Engineer: How does the starting design, a 65-residue minibinder, sit on its target, a 2OG-Fe(II) oxygenase from Ormenosvirus?

Target sequence: MELWRSNILIDEEQLEEVSSALLSIRDAYDYSRGHFSSYYLDWDRRPEQVFIECYGNILDRVAYDLHMQKDYRFSFWMQIYPMGSLHPTHDHLSQNALYSWVHFTNPIDLRLFYWLDCEGKEHFPAQDKGDFIVFPSWLKHGVLKNTSHNLRSVIAGNVMLETKNDL

Starting binder: MRRRRGELYARVKRGGRYVLVPWSEFKDSEEYKRLLREYFAAAAATDSREEKIAASKAFIDRIFG

Backbone model:
């Protein structure tokens, strides 16, 4: 159930450098799910420079098209899925996100990303290489087990607004 | 979105008025499931991106406004 979609190709050499760096970082590996993520790394260890350069203009266009106010913030991370890895169903409300997005930088030939409808049925949107989708942060989604020998990778992020903490 | 000490709260109608309920409790309720069905029905009824965005904003405003 995406609200915004485009196809965006970015520099493969830059992505390879980020991927190689992430794969070398022991703390990026989630032993319970079998994947690597830059999401939980300390700030000074996150490979975010290429993300900012590649996505700044695109996310400004998203904010304009979704009629967002000027006080939004963006976050970025890379997820790498070796064979056997997955991500359970989740949402991004706990991150105070209004929208979430995924850029399918190396999705491989398998449609593994899904979102759930209100009956809990999985829906697999188009996720070809370069596809960039934006969806509501409350939408439950996940990634099925990668049965391929090839690494699957995406860049993902949130669009956040300031929240009022004075309840 | 309403938070208290980091915990997210939903706005829920009780006895003709709105009260705040922790999201951890509301997210599994039948009332939330009903609101989800209304959202997906509204979003499925249109091919318009503007109308889908409006439905998503209405859903968020209804629960978290």
């Amino acid at each position: 159930m995406e609200l915004w979609r485009s196809n965006i190709l970015i520099d493969e050499e830059q992505l390879e450098e980020v991927s190689s760096a992430l794969l070398s970082i022991r703390d990026a590996y989630d032993y319970s799910r079998g994947h690597f993520s830059s999401y939980y790394l300390d700030w000074d260890r996150r490979p975010e420079q290429v993300f900012i350069e590649c996505y700044g203009n695109i996310l400004d266009r998203v904010a304009y098209d979704l009629h967002m106010q000027k006080d939004y913030r963006f976050s970025f991370w890379m997820q790498i899925y070796p064979m056997g890895s997955l991500h359970p169903t989740h949402d991004h409300l706990s991150q105070n996100a209004l929208y979430s997005w995924v850029h399918f930088t190396n999705p491989i030939d398998l449609r593994l990303f899904y979102w759930l409808d209100c009956e809990g049925k999985e829906h697999f949107p188009a996720q070809d290489k370069g596809d960039f989708i934006v969806f509501p942060s409350w939408l439950k989604h996940g990634v099925l087990k990668n049965t391929s020998h090839n690494l699957r990778s995406v860049i993902a992020g949130n669009v956040m607004l300031e929240t009022k903490n004075d309840l | 979105m309403r938070r208290r000490r980091g915990e997210l709260y939903a706005r829920v109608k009780r006895g003709g008025r709105y009260v705040l309920v922790p999201w951890s409790e509301f997210k599994d309720s039948e009332e939330y499931k009903r609101l989800l069905r209304e959202y997906f029905a509204a979003a499925a009824a249109t091919d318009s991106r503007e109308e889908k965005i409006a439905a998503s904003k209405a859903f968020i405003d209804r629960i978290f406004g």

Analyst: The binder's second and third helices gather around the target's Trp138, reaching target Cys118 on one side and Leu3 and Leu66 on the other. Its strands meet the target's Leu93, Asn96 and Leu167. Every structure here, and every gain, loss or lack of change, is a computed estimate and not a measurement.

Engineer: Binder Ser56, in the third helix, rests against target Leu3. What does S56L do?

Analyst: Computed binding goes down sharply, and the binder has no reliable placement. A bulky, wholly nonpolar side chain probably fits this spot poorly.

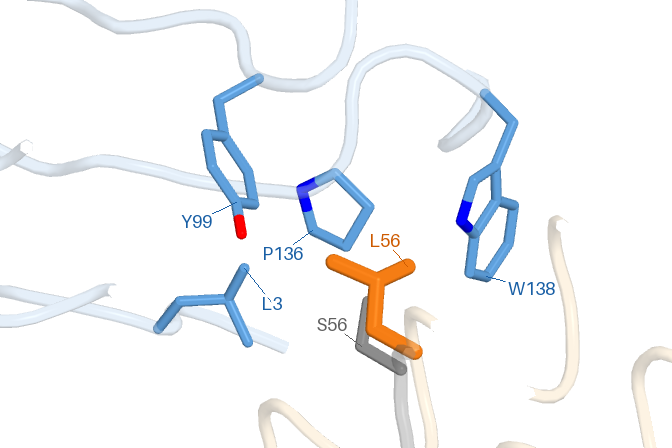
S56L near target Leu3, Pro136 and Trp138, with the old side chain gray, the new one orange and target residues blue. Throughout, dashed lines are the polar contacts of just the one model drawn; a bond that most other predictions lack is treated as absent in the text.

Engineer: In the binder's first strand, Arg3 hydrogen-bonds to target Asn96 and the backbone of Leu93. What about R3W?

Analyst: A large predicted gain makes this the current lead. Tryptophan keeps a hydrogen bond to target Asn96 and lies against it and Ser94, while binder Met1 also reaches Asn96. The broad ring likely covers this loop better than a flexible arginine.

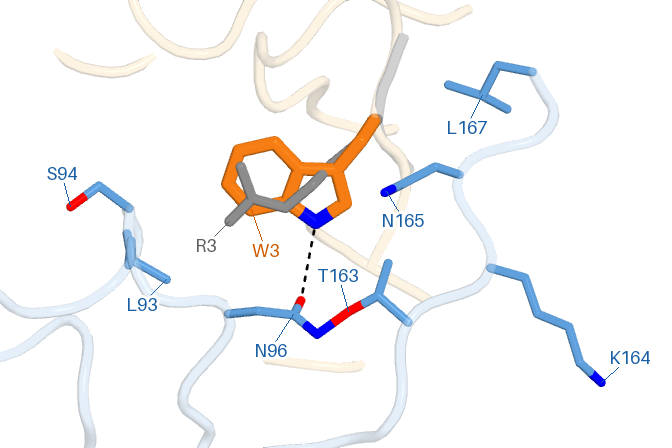
R3W beside target Leu93, Ser94 and Asn96.

Engineer: Binder Phe40, in the second helix, contacts target Asp117, Cys118 and Leu139. And with F40Y?

Analyst: The modelled interface deteriorates badly, leaving no dependable pose. The only addition is a hydroxyl, which may be buried without a partner or clash at the ring's tip.

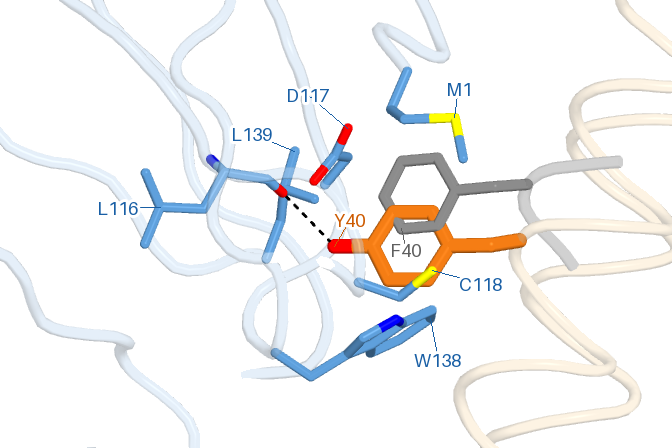
F40Y among target Asp117, Cys118, Trp138 and Leu139.

Engineer: Take R49K, S56Y and F64L together. Binder Arg49 grazes target Leu3, Trp4 and Asp65, Ser56 meets target Leu3, and Phe64 meets target Leu93.

Analyst: That is a large predicted loss, with no convincing complex. Crowding by tyrosine would echo leucine at 56, but the replacements cannot be separated.

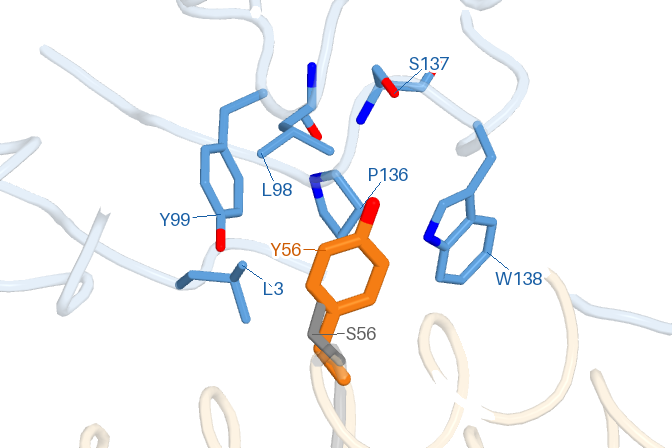
S56Y overlaid on the earlier design's pose, near target Leu3, Pro136 and Trp138.

Engineer: What about R2Q, R4I and R49K? Binder Arg2 and Arg4 both lean on target Leu167, and Arg49 has the same faint contacts.

Analyst: Computed binding falls steeply and the pose becomes uncertain. The strand may lose its hold on the target's tail, though R49K, shared with the previous design, could also contribute.

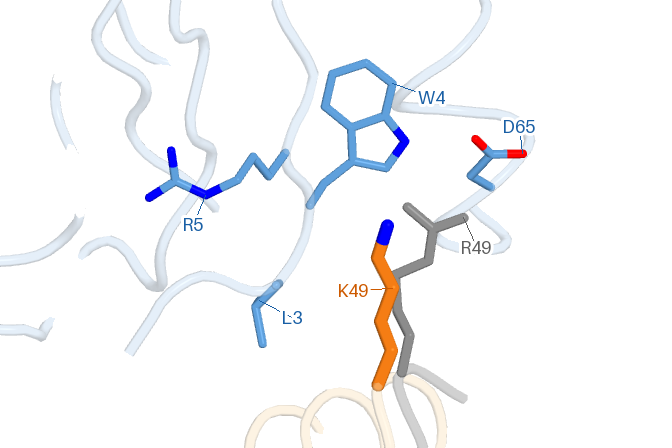
R49K near target Leu3, Trp4 and Asp65.

Engineer: Back at binder Ser56, against target Leu3, how does S56N fare?

Analyst: The modelled interface improves, and this becomes the current lead. Asparagine keeps target Leu3, adds Pro136 and hydrogen-bonds to Trp138, which binder Phe40 now touches too. A short amide apparently supplies a polar partner that leucine cannot.

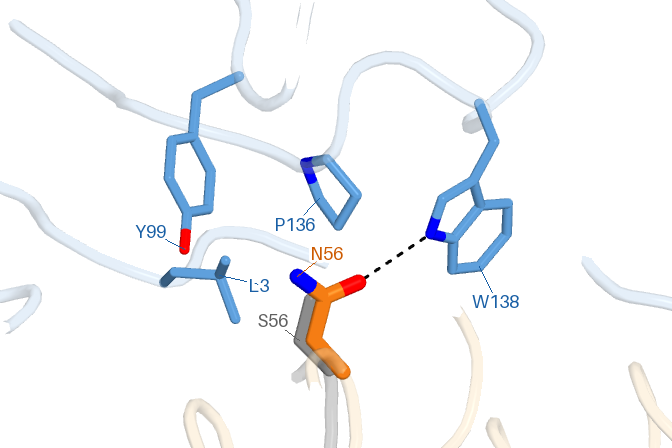
S56N with target Leu3, Pro136 and Trp138.

Engineer: Consider L36E, F40L and E50R. Binder Leu36 and Phe40 share target Cys118 and Trp138, Phe40 also reaches target Met1, Asp117 and Leu139, and Glu50 hydrogen-bonds to target His67.

Analyst: Computed binding goes down. Glu36 forms a salt bridge with target Lys140 but leaves Cys118, Leu40 keeps only target Cys118 and Trp138, and Arg50 finds no stable partner. The new charge pair probably cannot repay the lost packing.

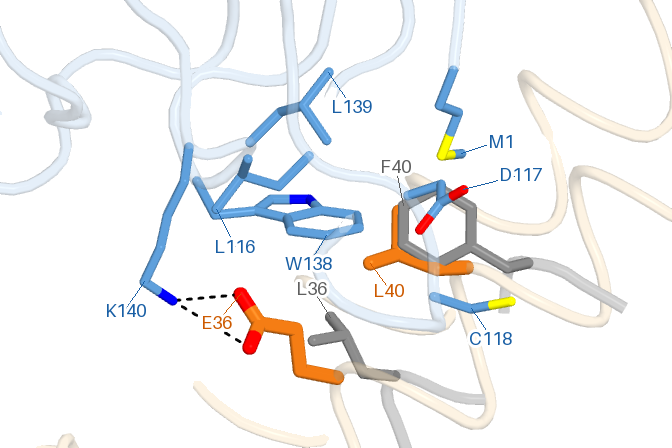
F40L and L36E around target Cys118, Trp138 and Lys140.

Engineer: And Y9L, R49Q and I60V? Binder Tyr9 sits on target Leu167, Arg49 touches target Trp4 and salt-bridges to Asp65, and Ile60 rests on target Trp138.

Analyst: It is a predicted gain, so all three enter the current lead. Gln49 lies against target Leu3 and hydrogen-bonds to its backbone. Leu9 and Val60 only skim the target, and binder Arg4 and Leu20 leave target Leu167. The backbone bond is a plausible cause, but no replacement is tested alone.

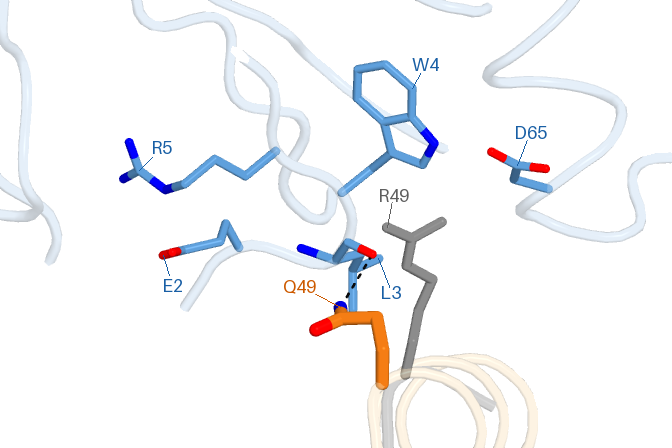
R49Q beside target Leu3, Trp4 and Asp65.

Engineer: Binder Tyr32, in the second helix, only brushes target Trp138. What happens with Y32T?

Analyst: The predicted loss is large, and no trustworthy pose remains. So faint a contact doesn't explain it; perhaps the ring supports the binder's own fold.

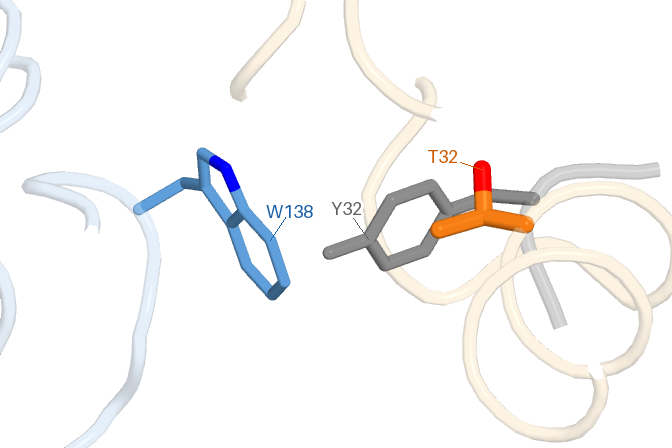
Y32T near target Trp138.

Engineer: How about L36T, A43K and F59M? Binder Leu36 contacts target Cys118 and Trp138, Ala43 target Met1, and Phe59 target Trp138.

Analyst: The modelled interface deteriorates greatly. Most of those contacts survive, but Thr36 misses target Cys118, and binder Met1 leaves target Ala97. Looser packing around target Trp138 is possible, though the contacts hardly account for so large a drop.

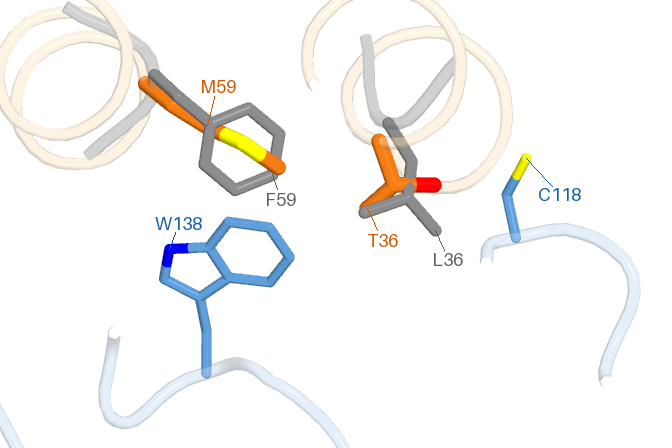
L36T and F59M beside target Cys118 and Trp138.

Engineer: Binder Lys52, in the third helix, just reaches target Leu3. What does K52L give?

Analyst: Computed binding is essentially unchanged, so the current lead stays. Leucine settles on target Met1 and Leu3, but binder Gln49 stops packing against that Leu3 and binder Met1 loses target Ala97. The changes may cancel.

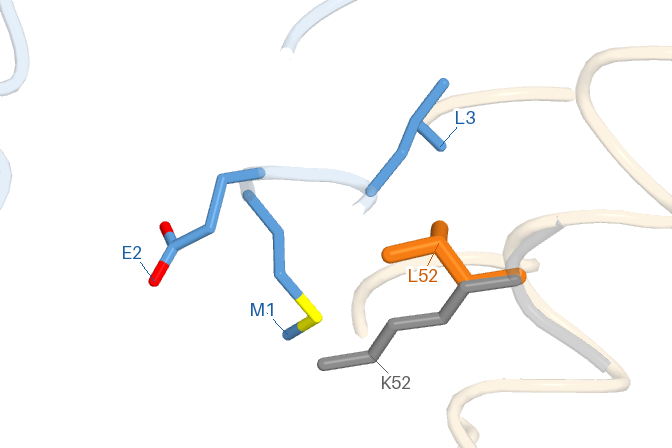
K52L near target Met1, Glu2 and Leu3.

Engineer: Binder Phe40 now lies on target Asp117, Cys118 and Trp138. What about F40V?

Analyst: A large predicted loss follows, with no settled placement. Valine is probably too short to span those residues.

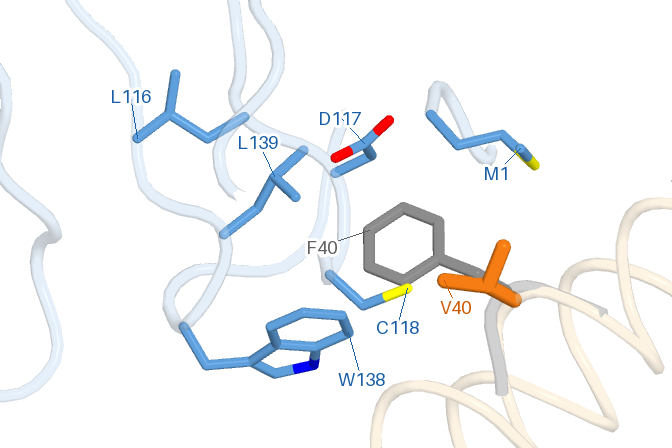
F40V overlaid on the earlier design's pose, among target Asp117, Cys118 and Trp138.

Engineer: Binder Trp3 now contacts target Ser94, Asn96, Lys164 and Asp166, hydrogen-bonds to Asn96, and pairs its backbone with target Asn165 and Leu167. What if W3R restores arginine?

Analyst: Computed binding goes down. Arginine trades that network for a hydrogen bond to target Leu93's backbone. The ring therefore seems to help hold the strand against the target's tail as well as covering the loop.

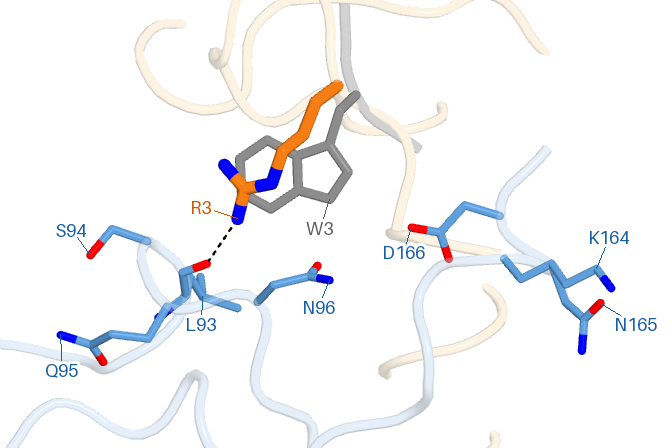
W3R near target Leu93, Asn96 and Asn165.

Engineer: Take L9I, Q49R and F64L. Binder Leu9 grazes target Leu167, Gln49 contacts and hydrogen-bonds to target Leu3, and Phe64 rests on target Leu93.

Analyst: The modelled interface deteriorates severely, without a credible pose. Earlier leads tolerate Arg49, while both designs with F64L fare badly. That casts suspicion on losing the ring at 64, without isolating it.

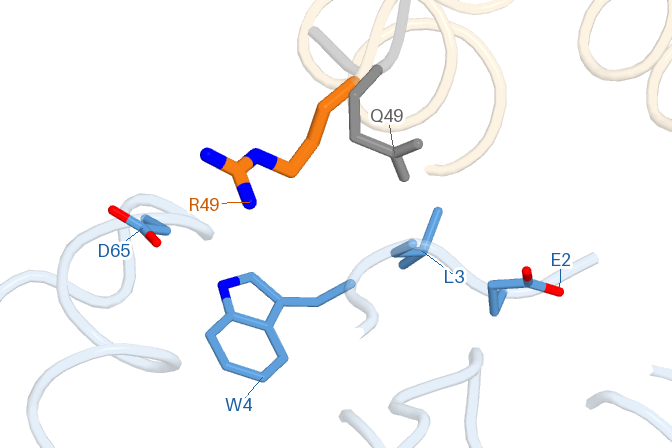
Q49R beside target Leu3, Trp4 and Asp65.

Engineer: Binder Asn56 touches target Leu3 and Pro136 and hydrogen-bonds to Trp138. How does N56Q compare?

Analyst: Computed binding drops heavily, and the placement is unreliable. Glutamine offers the same amide one carbon farther out, so length seems to matter as much as polarity.

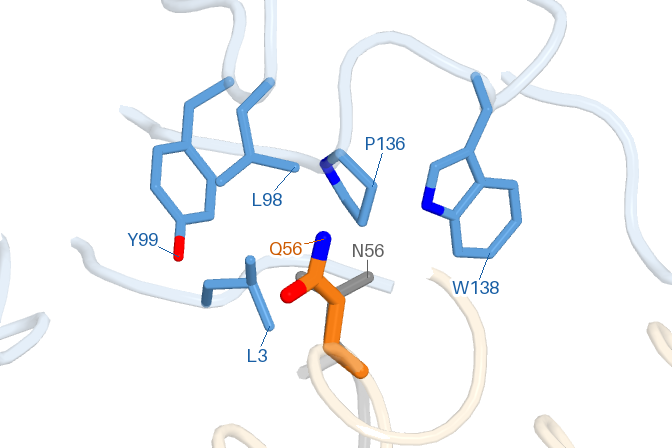
N56Q among target Leu3, Pro136 and Trp138.

Engineer: Binder Glu50, in the third helix, hydrogen-bonds to target His67. And with E50L?

Analyst: There is no real predicted change, and Glu50 stays. Leucine makes no lasting contact, and binder Met1 slips off target Ala97. The hydrogen bond appears dispensable, perhaps because water competes for it.

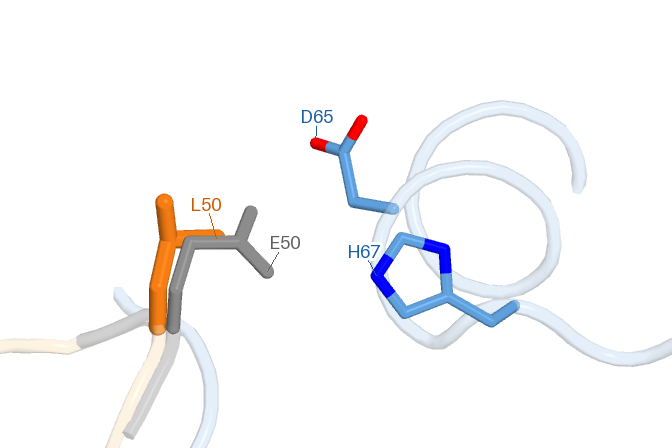
E50L near target Asp65 and His67.

Engineer: What does F40W do to the binder's ring on target Asp117, Cys118 and Trp138?

Analyst: The modelled interface holds about level, so the current lead keeps phenylalanine. Tryptophan retains target Asp117 and Cys118 and exchanges Trp138 for Met1 and Leu139. A larger ring apparently fits, suggesting that tyrosine's difficulty is its hydroxyl.

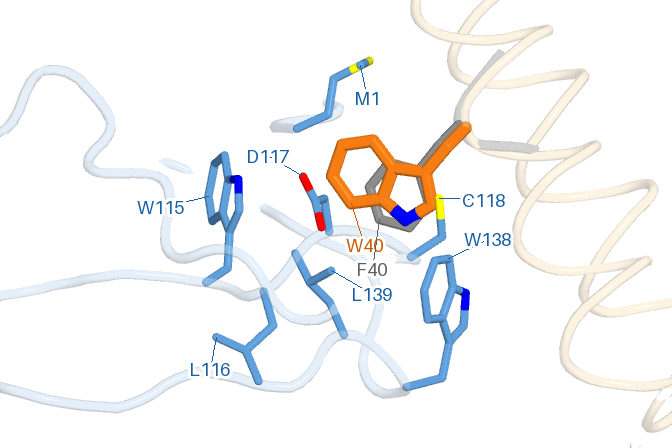
F40W among target Met1, Asp117, Cys118 and Leu139.

Engineer: Binder Ile53, in the third helix, sits against target Leu66. What about I53W?

Analyst: The predicted loss is large, with no well-defined complex. Tryptophan is likely too bulky for this compact hydrophobic contact.

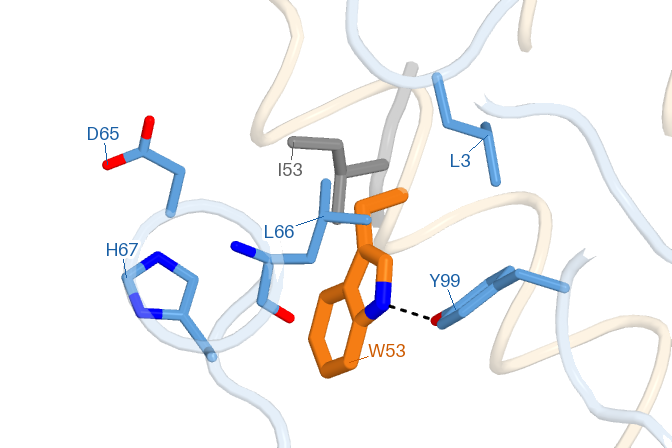
I53W near target Leu3, Leu66 and His67.

Engineer: And M1N, R37M and I53W together? Binder Met1 contacts target Asn96, Ala97 and Leu161, Arg37 target Cys118, and Ile53 target Leu66.

Analyst: Computed binding goes far down, again without a reliable pose. I53W does that alone, so this says little about the other replacements.

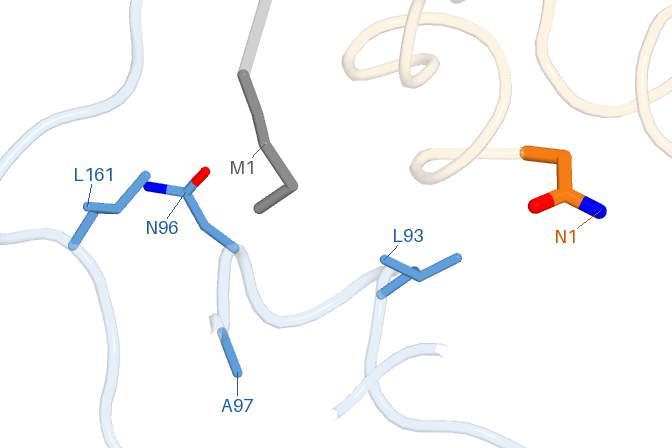
M1N overlaid on the earlier design's pose, near target Asn96, Ala97 and Leu161.

Engineer: Which design comes out best overall?

Analyst: The one carrying R3W, Y9L, R49Q, S56N and I60V. It shows a large predicted gain over the start, with a confidently modelled interface.

Final binder: MRWRRGELLARVKRGGRYVLVPWSEFKDSEEYKRLLREYFAAAAATDSQEEKIAANKAFVDRIFG

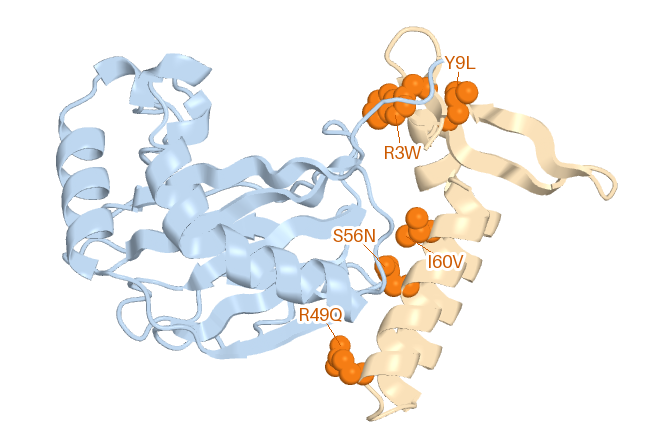
The whole final complex, with the target pale blue, the binder pale orange and side chains that differ from the start as orange spheres.

Engineer: So what does this target want from a binder?

Analyst: The predictions favor tryptophan at binder position 3, covering target Ser94 and Asn96 while the strand pairs with the target's tail. They favor asparagine at 56, sized to hydrogen-bond to target Trp138, and phenylalanine or tryptophan at 40, over target Asp117 and Cys118. Compact Ile53 suits target Leu66, and Tyr32 is worth keeping despite its faint contact.

Support for binder Leu36, Gln49, Phe59 and Phe64 is less certain, since they change only in combinations. Positions 50 and 52 accept leucine without predicted benefit. The predictions argue against leucine or glutamine at 56, tyrosine or valine at 40, tryptophan at 53 and threonine at 32.